The starting design is a 123-residue nanobody that rests all three CDR loops against subunit F of ATP synthase from Tissierellales.

Target sequence: MISFAISRNRDVLRGLRLSGIDGVFCKDKNDLKTNFLETKEKKNIGLIILTEPDFNEIEEEVTKVKIKNSLPLIVTIPGINGLEDKNFILKYIKDSIGLKI

Starting design: EVQLVESGGGLVQAGGSLRLFCAASGFIVMLYDLSWLRQAPGKRREWVALIFDIGIIAYADSVKDRFTISRDNAKNTVSLQMNSLKPEDTAIYFCARGPFFGPGVSGPSAKYWGQGTQVTVSS

Modelled complex:
Amino acid sequence: MISFAISRNRDVLRGLRLSGIDGVFCKDKNDLKTNFLETKEKKNIGLIILTEPDFNEIEEEVTKVKIKNSLPLIVTIPGINGLEDKNFILKYIKDSIGLKI
Amino acid sequence: EVQLVESGGGLVQAGGSLRLFCAASGFIVMLYDLSWLRQAPGKRREWVALIFDIGIIAYADSVKDRFTISRDNAKNTVSLQMNSLKPEDTAIYFCARGPFFGPGVSGPSAKYWGQGTQVTVSS
């Protein structure tokens, strides 16, 4: 099972890739929605990572998955406060989610 | 339609305790991450505590072991139990929807947050 990031934010995706997490860049809301709906069906993905702004943009689609209480898990991270905090946030999430996946 | 309303603030002596509540309407707290942030006079807003929808909890180092975040899904509320209060905990405390946690994260982009509740800790 792997983690996968879906975002309109290139810097977040770049930071996640440096930490070993693959992702896909989305140019707009329609891309974001399409990629999320496709990715949620992939059996090898146990965790989807979204930024808070990206989650808010497709909130309806994401909450429908969360209600099912099944894989994939959806984790939301801060997306706009810059790269300086990304290592702390990513390490905390990896350590916490790794115990549950 | 989404609303967050903080309550429970007040004046308390150093070493005392206080419990804050955040009542949410327009969404189900169980499906979202909820954060507590605070802003002291003349300072930037800083994160205090976070509970993820999946139940994982994070605290700022300055409040760890003194503050406890909890969630009541039946009442659609989040609360913050604050023990061993210090004068430096004096601030306006805000509840926000979203995962605002970690050093340097202030939550300036939070789409939904409340008006805040004042906590004042006297010497």

Every structure and binding outcome here is a computational prediction, with no assay behind it. Residues are numbered sequentially along each chain, not by an antibody scheme.

In CDR1, Leu31 lies against target Lys66 and Ile67, while Tyr32 meets target Phe55 and Thr63 and hydrogen-bonds to Glu59. In CDR2, Asp53 forms a salt bridge with target Lys66, and residues 56 to 58 gather around target Tyr92. In CDR3, Arg97 pairs with target Glu59, and Phe101 sits among target Pro78, Phe88, Ile89, Tyr92 and Ile93. Each design below is made from the best so far, called the parent.

## Design 1: position 99

What does Pro99→Ala do in CDR3?

It is predicted to impair binding, so the parent stays. Proline fits against target Glu52, Thr76 and Ile77, whereas alanine only grazes them, and binder Phe100 loses its contact with Glu52. In this parent, the ring probably helps hold the loop against the surface.

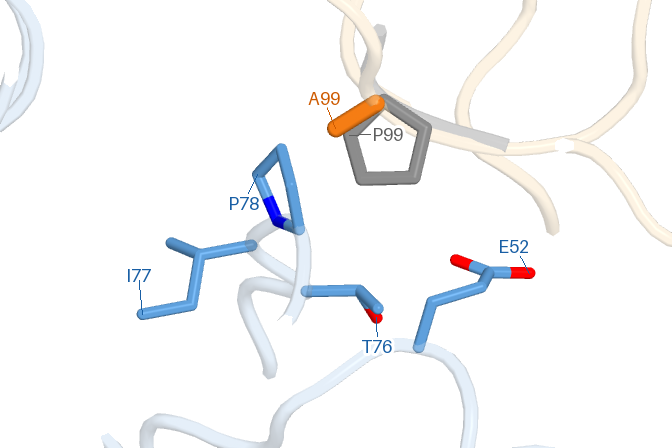
Pro99→Ala beside target Glu52, Thr76, Ile77 and Pro78, with the old side chain gray, the new one orange and target residues blue. The close-ups each come from a single predicted structure, whose polar contacts are dashed; the text follows the consensus of the predictions, so the two can differ.

## Design 2: position 53

How does Asp53→Glu, which lengthens an acid by one carbon, fare?

It scores below the parent and is dropped. Aspartate makes a salt bridge with target Lys66, but glutamate only brushes Lys66 and Ile74, and binder Ile56 leaves target Ser96. The extra length seems to misplace the charge in this pose.

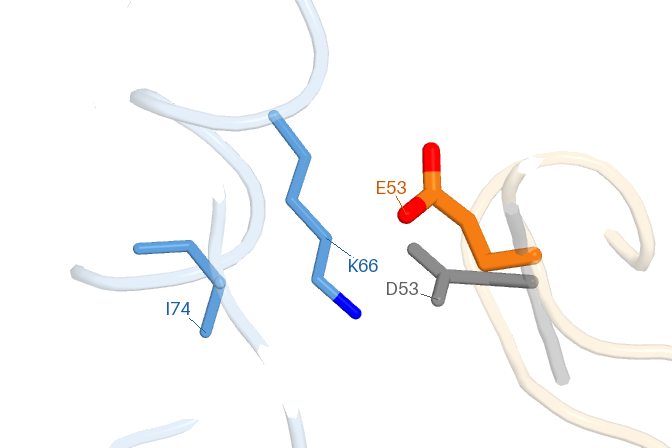
Asp53→Glu near target Lys66 and Ile74.

## Design 3: positions 33 and 56

What follows from pairing Asp33→Asn with Ile56→Ala?

The pair is predicted to improve binding and is carried forward. Asp33 hardly reaches target Thr76, while asparagine, whose amide can donate a hydrogen bond, bonds to its backbone. Ala56 keeps the contact with target Tyr92 but gives up Ser96 and Lys100. The pose shifts, and binder Asp53 also bonds to Thr76. These new bonds may explain the gain, though neither edit is tested alone.

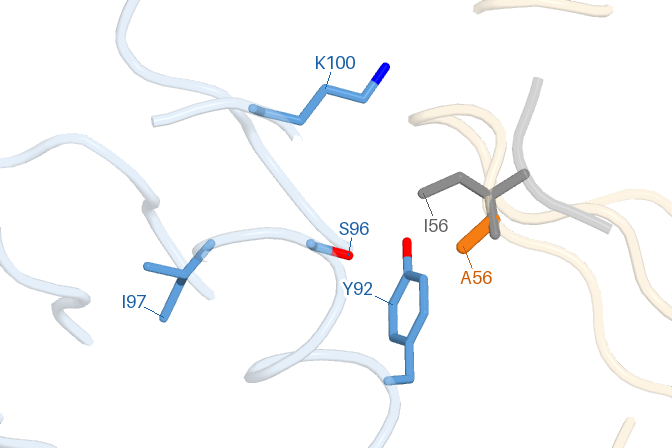
Ile56→Ala with target Tyr92, Ser96, Ile97 and Lys100.

## Design 4: positions 31, 32, 98 and 103

How do Leu31→Phe, Tyr32→Phe, Gly98→Asp and Pro103→Ala fare together?

They score far below the parent, and none is kept. Phe31 adds contact with target Ile67, but Phe32 lacks the hydroxyl that bonds to target Glu59. Asp98 puts a negative charge beside target Glu52, and Ala103 lets go of target Phe88. As the pose moves, binder Arg97 loses its salt bridge to Glu59. Repulsion and the loss of both bonds to Glu59 are plausible causes.

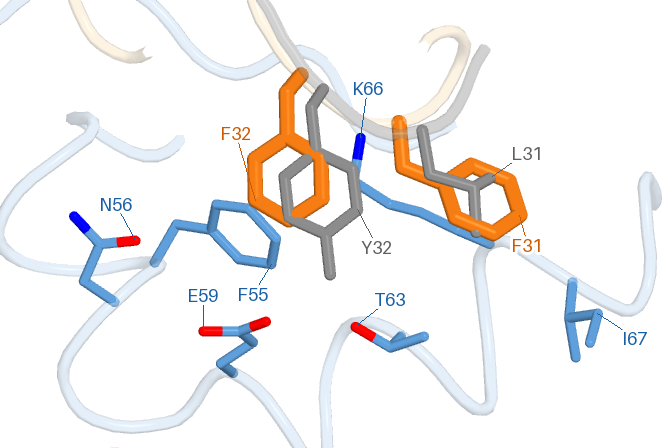
Leu31→Phe and Tyr32→Phe facing target Phe55, Glu59, Thr63, Lys66 and Ile67.

## Design 5: positions 54, 58, 99 and 105

What about Ile54→Phe, Ala58→His, Pro99→Ala and Val105→Ser?

This set is predicted to be helpful and makes the new parent. Phe54 reaches target Val75, giving up isoleucine's contact with Tyr92 and backbone bond to Lys100. His58 meets target Tyr92 instead of Phe88, and Ser105 skims the surface. Ala99, which has the backbone NH that proline lacks, hydrogen-bonds to target Glu52. Binder Phe101 also gains target Ile89 and Tyr92.

Unlike in Design 1, the proline being replaced is already nearly out of contact, so there may be less to lose. The credit still belongs to the set.

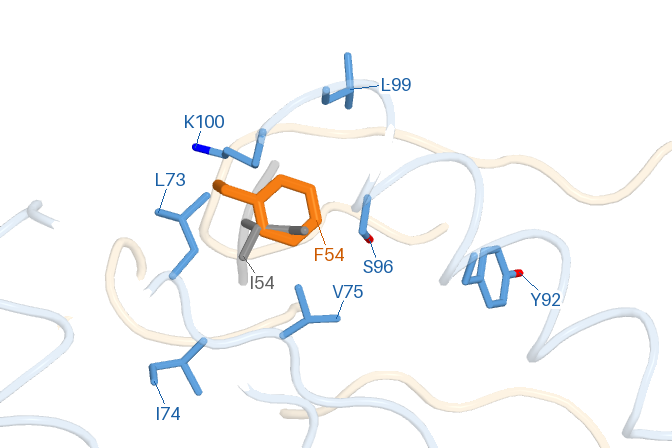
Ile54→Phe among target Leu73, Val75, Tyr92, Ser96 and Lys100.

## Design 6: positions 32 and 101

What is the effect of Tyr32→Asn with Phe101→Tyr?

The edits are predicted to be harmful and are discarded. Asn32 still touches target Phe55 but loses Thr63 and the bond to Glu59. Phe101 nestles among target Pro78, Phe88, Ile89 and Tyr92, whereas tyrosine finds no stable contact, perhaps because its hydroxyl suits that nonpolar patch poorly. Either loss could be responsible.

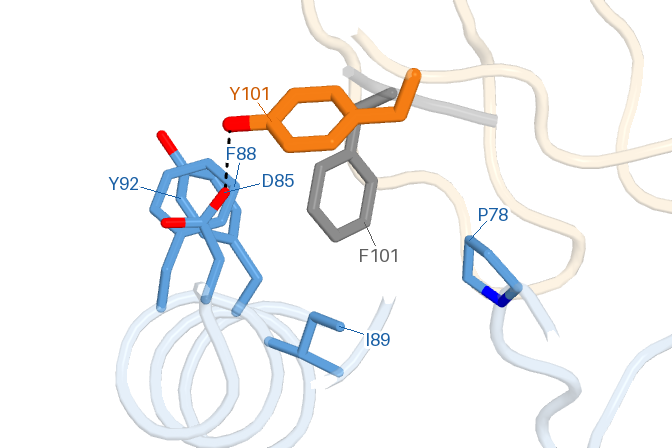
Phe101→Tyr with target Pro78, Asp85, Phe88, Ile89 and Tyr92.

## Design 7: position 32

How does Tyr32→Asp do alone?

It scores far below the parent, which stands. Tyrosine's contacts with target Phe55, Glu59 and Thr63 shrink to a glancing touch on Phe55, and new bonds from binder Asp53 to target Thr76 do not compensate. Aspartate probably fits badly because it offers neither a ring for Phe55 nor a hydrogen-bond donor for Glu59.

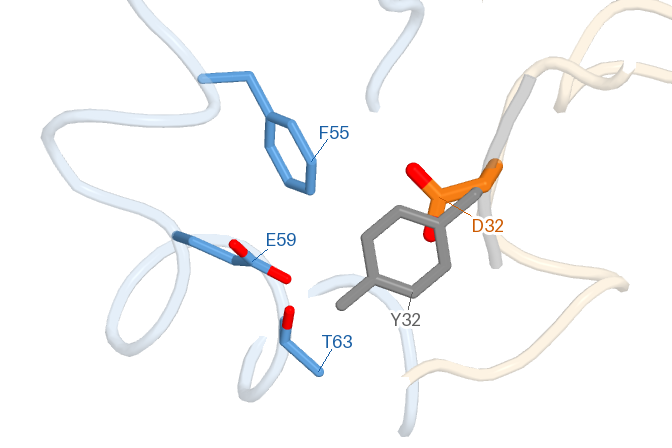
Tyr32→Asp opposite target Phe55, Glu59 and Thr63.

## Design 8: position 53

What does Asp53→Glu do in the present parent?

Here it is predicted to improve binding, and it is kept. Both acids form the salt bridge with target Lys66, but the pose shifts. Binder Phe52 settles on target Pro78 and Phe88, and the backbone of binder Phe54 bonds to target Tyr92. In exchange, binder Leu31 loses its backbone bond to Lys66, and binder His58 and Phe101 leave Tyr92.

The longer side chain may let CDR2 reseat without breaking the bridge. Comparison with Design 2 shows how much an edit depends on its surroundings.

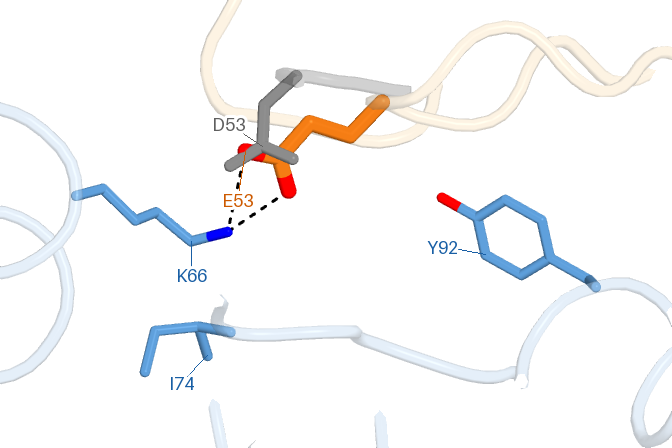
Asp53→Glu with target Lys66, Ile74 and Tyr92.

## Design 9: positions 32 and 100

Where do Tyr32→Phe and Phe100→Gly leave the design?

It scores below the parent and is set aside. Phe32 still lies against target Phe55 and Glu59 but cannot make the hydrogen bond. Binder position 100 has no lasting contact before or after. The missing hydroxyl is the visible loss, although glycine could also loosen CDR3.

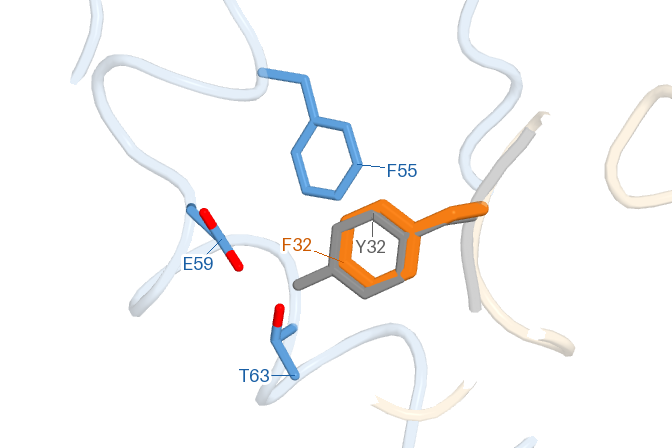
Tyr32→Phe beside target Phe55, Glu59 and Thr63.

## Design 10: positions 56, 99, 101 and 105

What comes of Ala56→Ser, Ala99→Tyr, Phe101→His and Ser105→Gly?

Together they are predicted to be harmless but no better, so the parent remains. Ser56 keeps target Tyr92, and Gly105 gives up only a faint contact. Tyr99 retains target Pro78 but loses the backbone bond to Glu52. His101 trades target Pro78 and Ile89 for Asn81 and a hydrogen bond to Asp85, while binder Phe100 picks up target Glu52 and Pro53. Gains and losses appear to cancel.

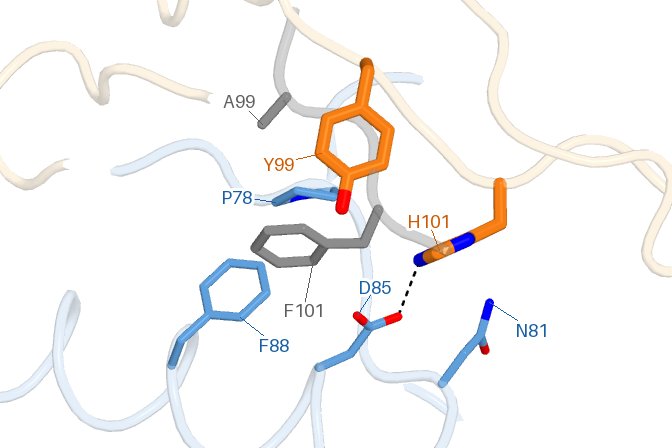
Phe101→His and Ala99→Tyr near target Pro78, Asn81, Asp85 and Phe88, with the old binder laid onto the new pose.

## Design 11: position 54

What happens when Phe54→Tyr adds a hydroxyl?

Predicted binding is greatly impaired, and the edit is dropped. Phenylalanine sits among target Leu73, Val75, Tyr92 and Leu99. Tyrosine keeps only Leu73 of these, touching target Ile97 and bonding to the backbone of Ile74. The pose shifts, taking binder Phe52 off target Pro78 and Phe88, and binder Ala56 off Tyr92. The new hydrogen bond seems a poor return for the disturbed packing.

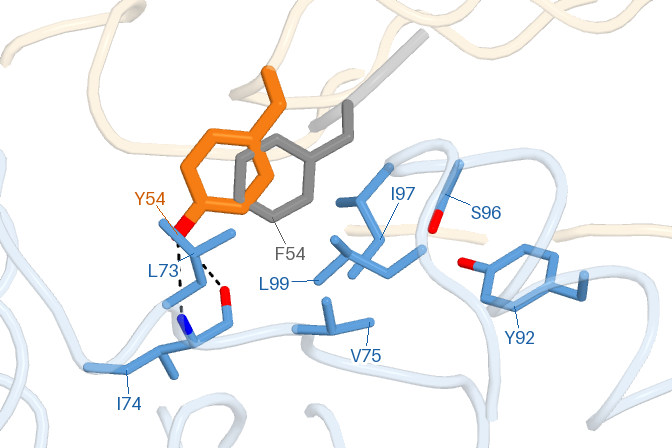
Phe54→Tyr among target Leu73, Ile74, Val75, Tyr92, Ile97 and Leu99.

## Design 12: positions 30 and 100

How does Met30→Arg with Phe100→Gly compare?

It scores about level with the parent and is not adopted. Met30 has no settled contact, whereas arginine hydrogen-bonds to target Asn69. Binder position 100 stays clear of the target. In a shifted pose, binder Leu31 and Asn33 gain bonds to target Lys66 and Thr76, but binder Phe101 leaves target Pro78, Asp85 and Ile89. What CDR1 gains, CDR3 may give back.

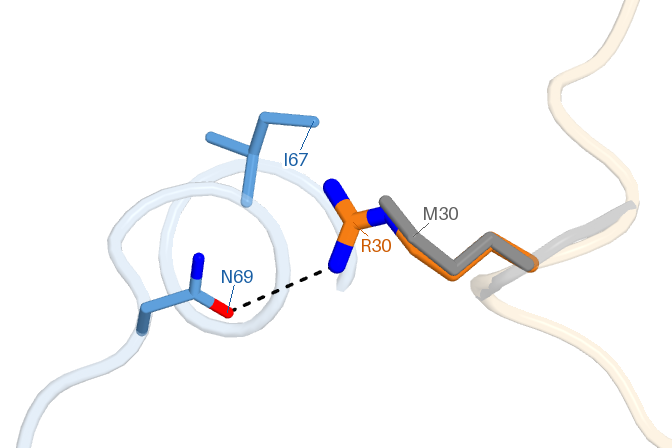
Met30→Arg near target Ile67 and Asn69.

## Design 13: position 30

And Met30→Arg by itself?

It is predicted to be neutral, and the parent is retained. Arginine merely brushes target Ile67, and the same added bonds from binder Leu31 and Asn33 bring no clear benefit. Position 30 looks peripheral, and the similar outcome of Design 12 suggests that binder Phe100 also matters little here.

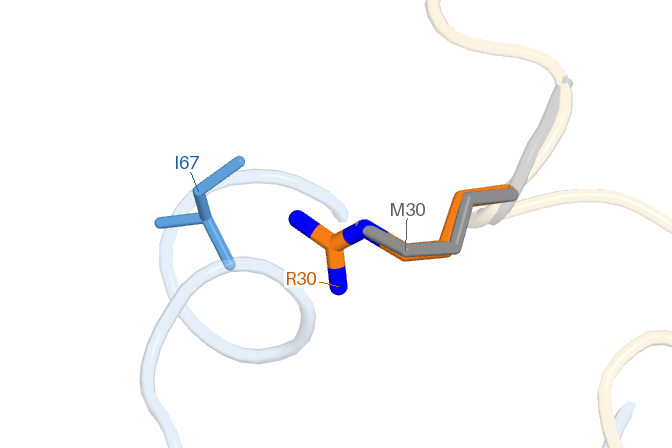
Met30→Arg beside target Ile67.

## Design 14: positions 33, 57, 58 and 101

What results from Asn33→Gln, Ile57→Lys, His58→Leu and Phe101→Tyr?

The combination is predicted to be very harmful and goes no further. Gln33 keeps the bond to the backbone of target Thr76 but loses asparagine's bond to Glu52. Leu58 stays on target Phe88 without histidine's bond to Asp85, and position 57 remains marginal. Tyr101 holds target Pro78 but loses Asp85 and Ile89. The pose also moves, undoing the contacts gained in Design 8. No single edit can be blamed.

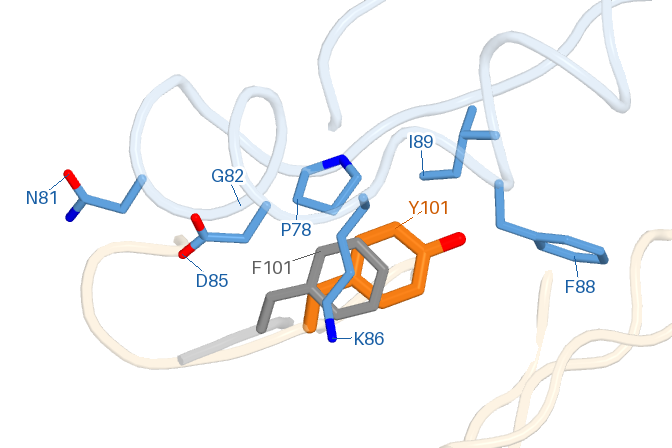
Phe101→Tyr with target Pro78, Asn81, Asp85, Phe88 and Ile89.

## Design 15: positions 32, 97, 99 and 112

How does the binder respond to Tyr32→Asn, Arg97→Leu, Ala99→Ser and Tyr112→Asn?

It scores far below the parent, and the edits are discarded. No reliable pose emerges, so there are no new contacts to interpret. In the parent, Tyr32 and Arg97 both bond to target Glu59, Ala99 bonds to target Glu52, and Tyr112 lies at the fringe. Removing both partners of Glu59 is a likely contributor.

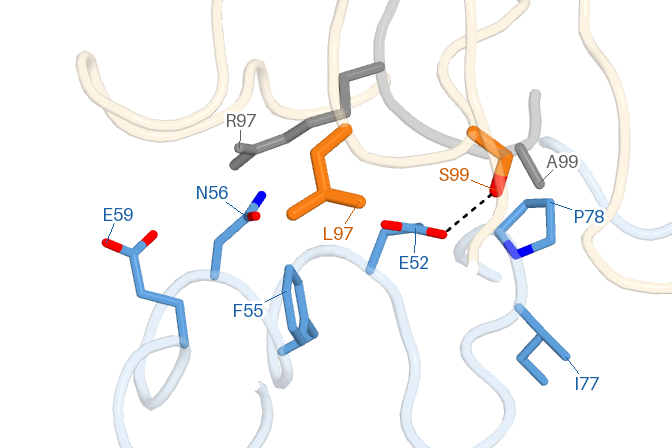
Ala99→Ser and Arg97→Leu with target Glu52, Phe55, Glu59 and Pro78.

## Design 16: positions 31 and 32

What do Leu31→Gln and Tyr32→Lys do in CDR1?

They are predicted to impair binding severely, so neither is kept. Gln31 swaps packing against target Lys66 for a backbone hydrogen bond. Lys32 might be expected to pair with target Glu59, but it loses that contact, keeps Phe55 and ends up near the positive Lys66. Repulsion probably compounds the loss of tyrosine.

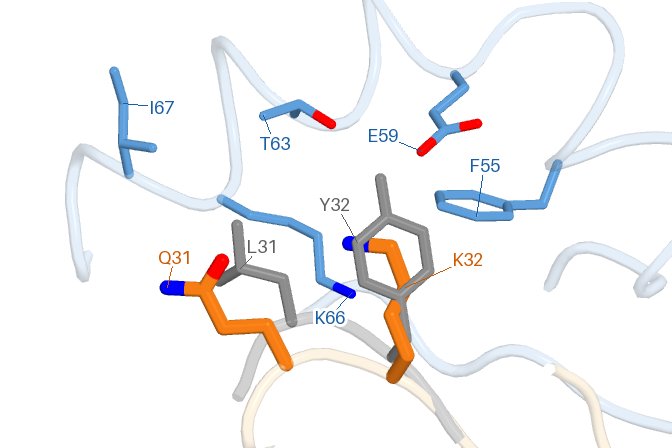
Tyr32→Lys and Leu31→Gln facing target Phe55, Glu59, Thr63, Lys66 and Ile67.

## Design 17: positions 54, 57, 103 and 105

How do Phe54→Tyr, Ile57→Val, Pro103→Gly and Ser105→Lys fare?

The design scores below the parent and does not replace it. Tyr54 again bonds to the backbone of target Ile74, this time keeping Leu73, Val75 and Tyr92. The other edited positions make little contact. As in Design 11, position 54 loses target Leu99 and binder Phe52 loses target Pro78, which points to the tyrosine without isolating it.

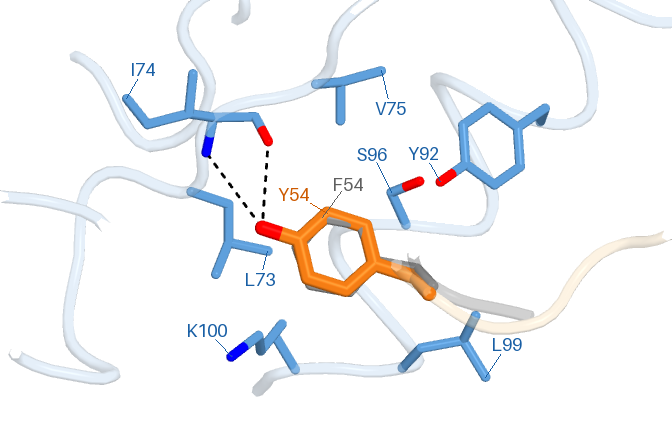
Phe54→Tyr with target Leu73, Ile74, Val75, Tyr92 and Leu99.

## What this target wants

The best overall is Design 8, which scores far above the start in predicted binding. It carries Asp33→Asn, Asp53→Glu, Ile54→Phe, Ile56→Ala, Ala58→His, Pro99→Ala and Val105→Ser.

Final design: EVQLVESGGGLVQAGGSLRLFCAASGFIVMLYNLSWLRQAPGKRREWVALIFEFGAIHYADSVKDRFTISRDNAKNTVSLQMNSLKPEDTAIYFCARGAFFGPGSSGPSAKYWGQGTQVTVSS

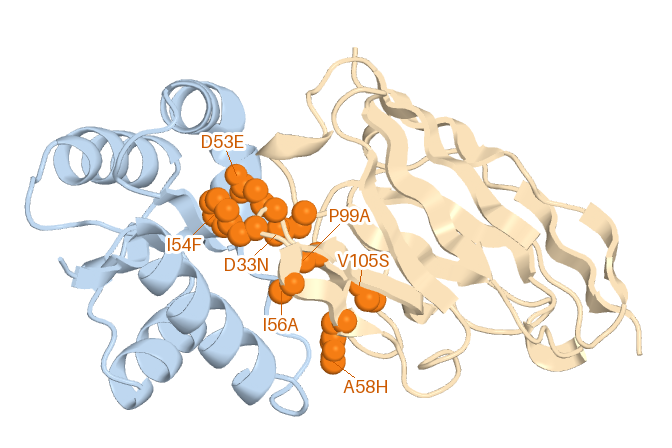
The whole final complex, with the target pale blue, the binder pale orange and side chains that differ from the start as orange spheres.

The predictions favor a binder that gives the target's charged residues well-placed partners. Binder Tyr32 and Arg97 hold target Glu59, and every design that replaces Tyr32 scores lower, suggesting a need for both ring and hydroxyl. An acid at position 53 pairs with target Lys66, its preferred length depending on the surrounding residues. Binder Asn33 and the backbone of Ala99 bond to target Glu52, and binder His58 bonds to target Asp85, although the support for these three comes from combined edits.

On the nonpolar surface, the predictions favor plain aromatic rings: Phe54 against target Leu73, Val75, Tyr92 and Leu99, Phe52 against target Pro78 and Phe88, and Phe101 against target Pro78 and Ile89. Histidine at 101 is tolerated in one combination, a small residue suffices at 56, and binder positions 30 and 100 appear permissive. The predictions disfavor tyrosine at 54 and, less certainly, at 101, along with like charges near target Glu52 or Lys66 and edits that strip Glu59 of its partners.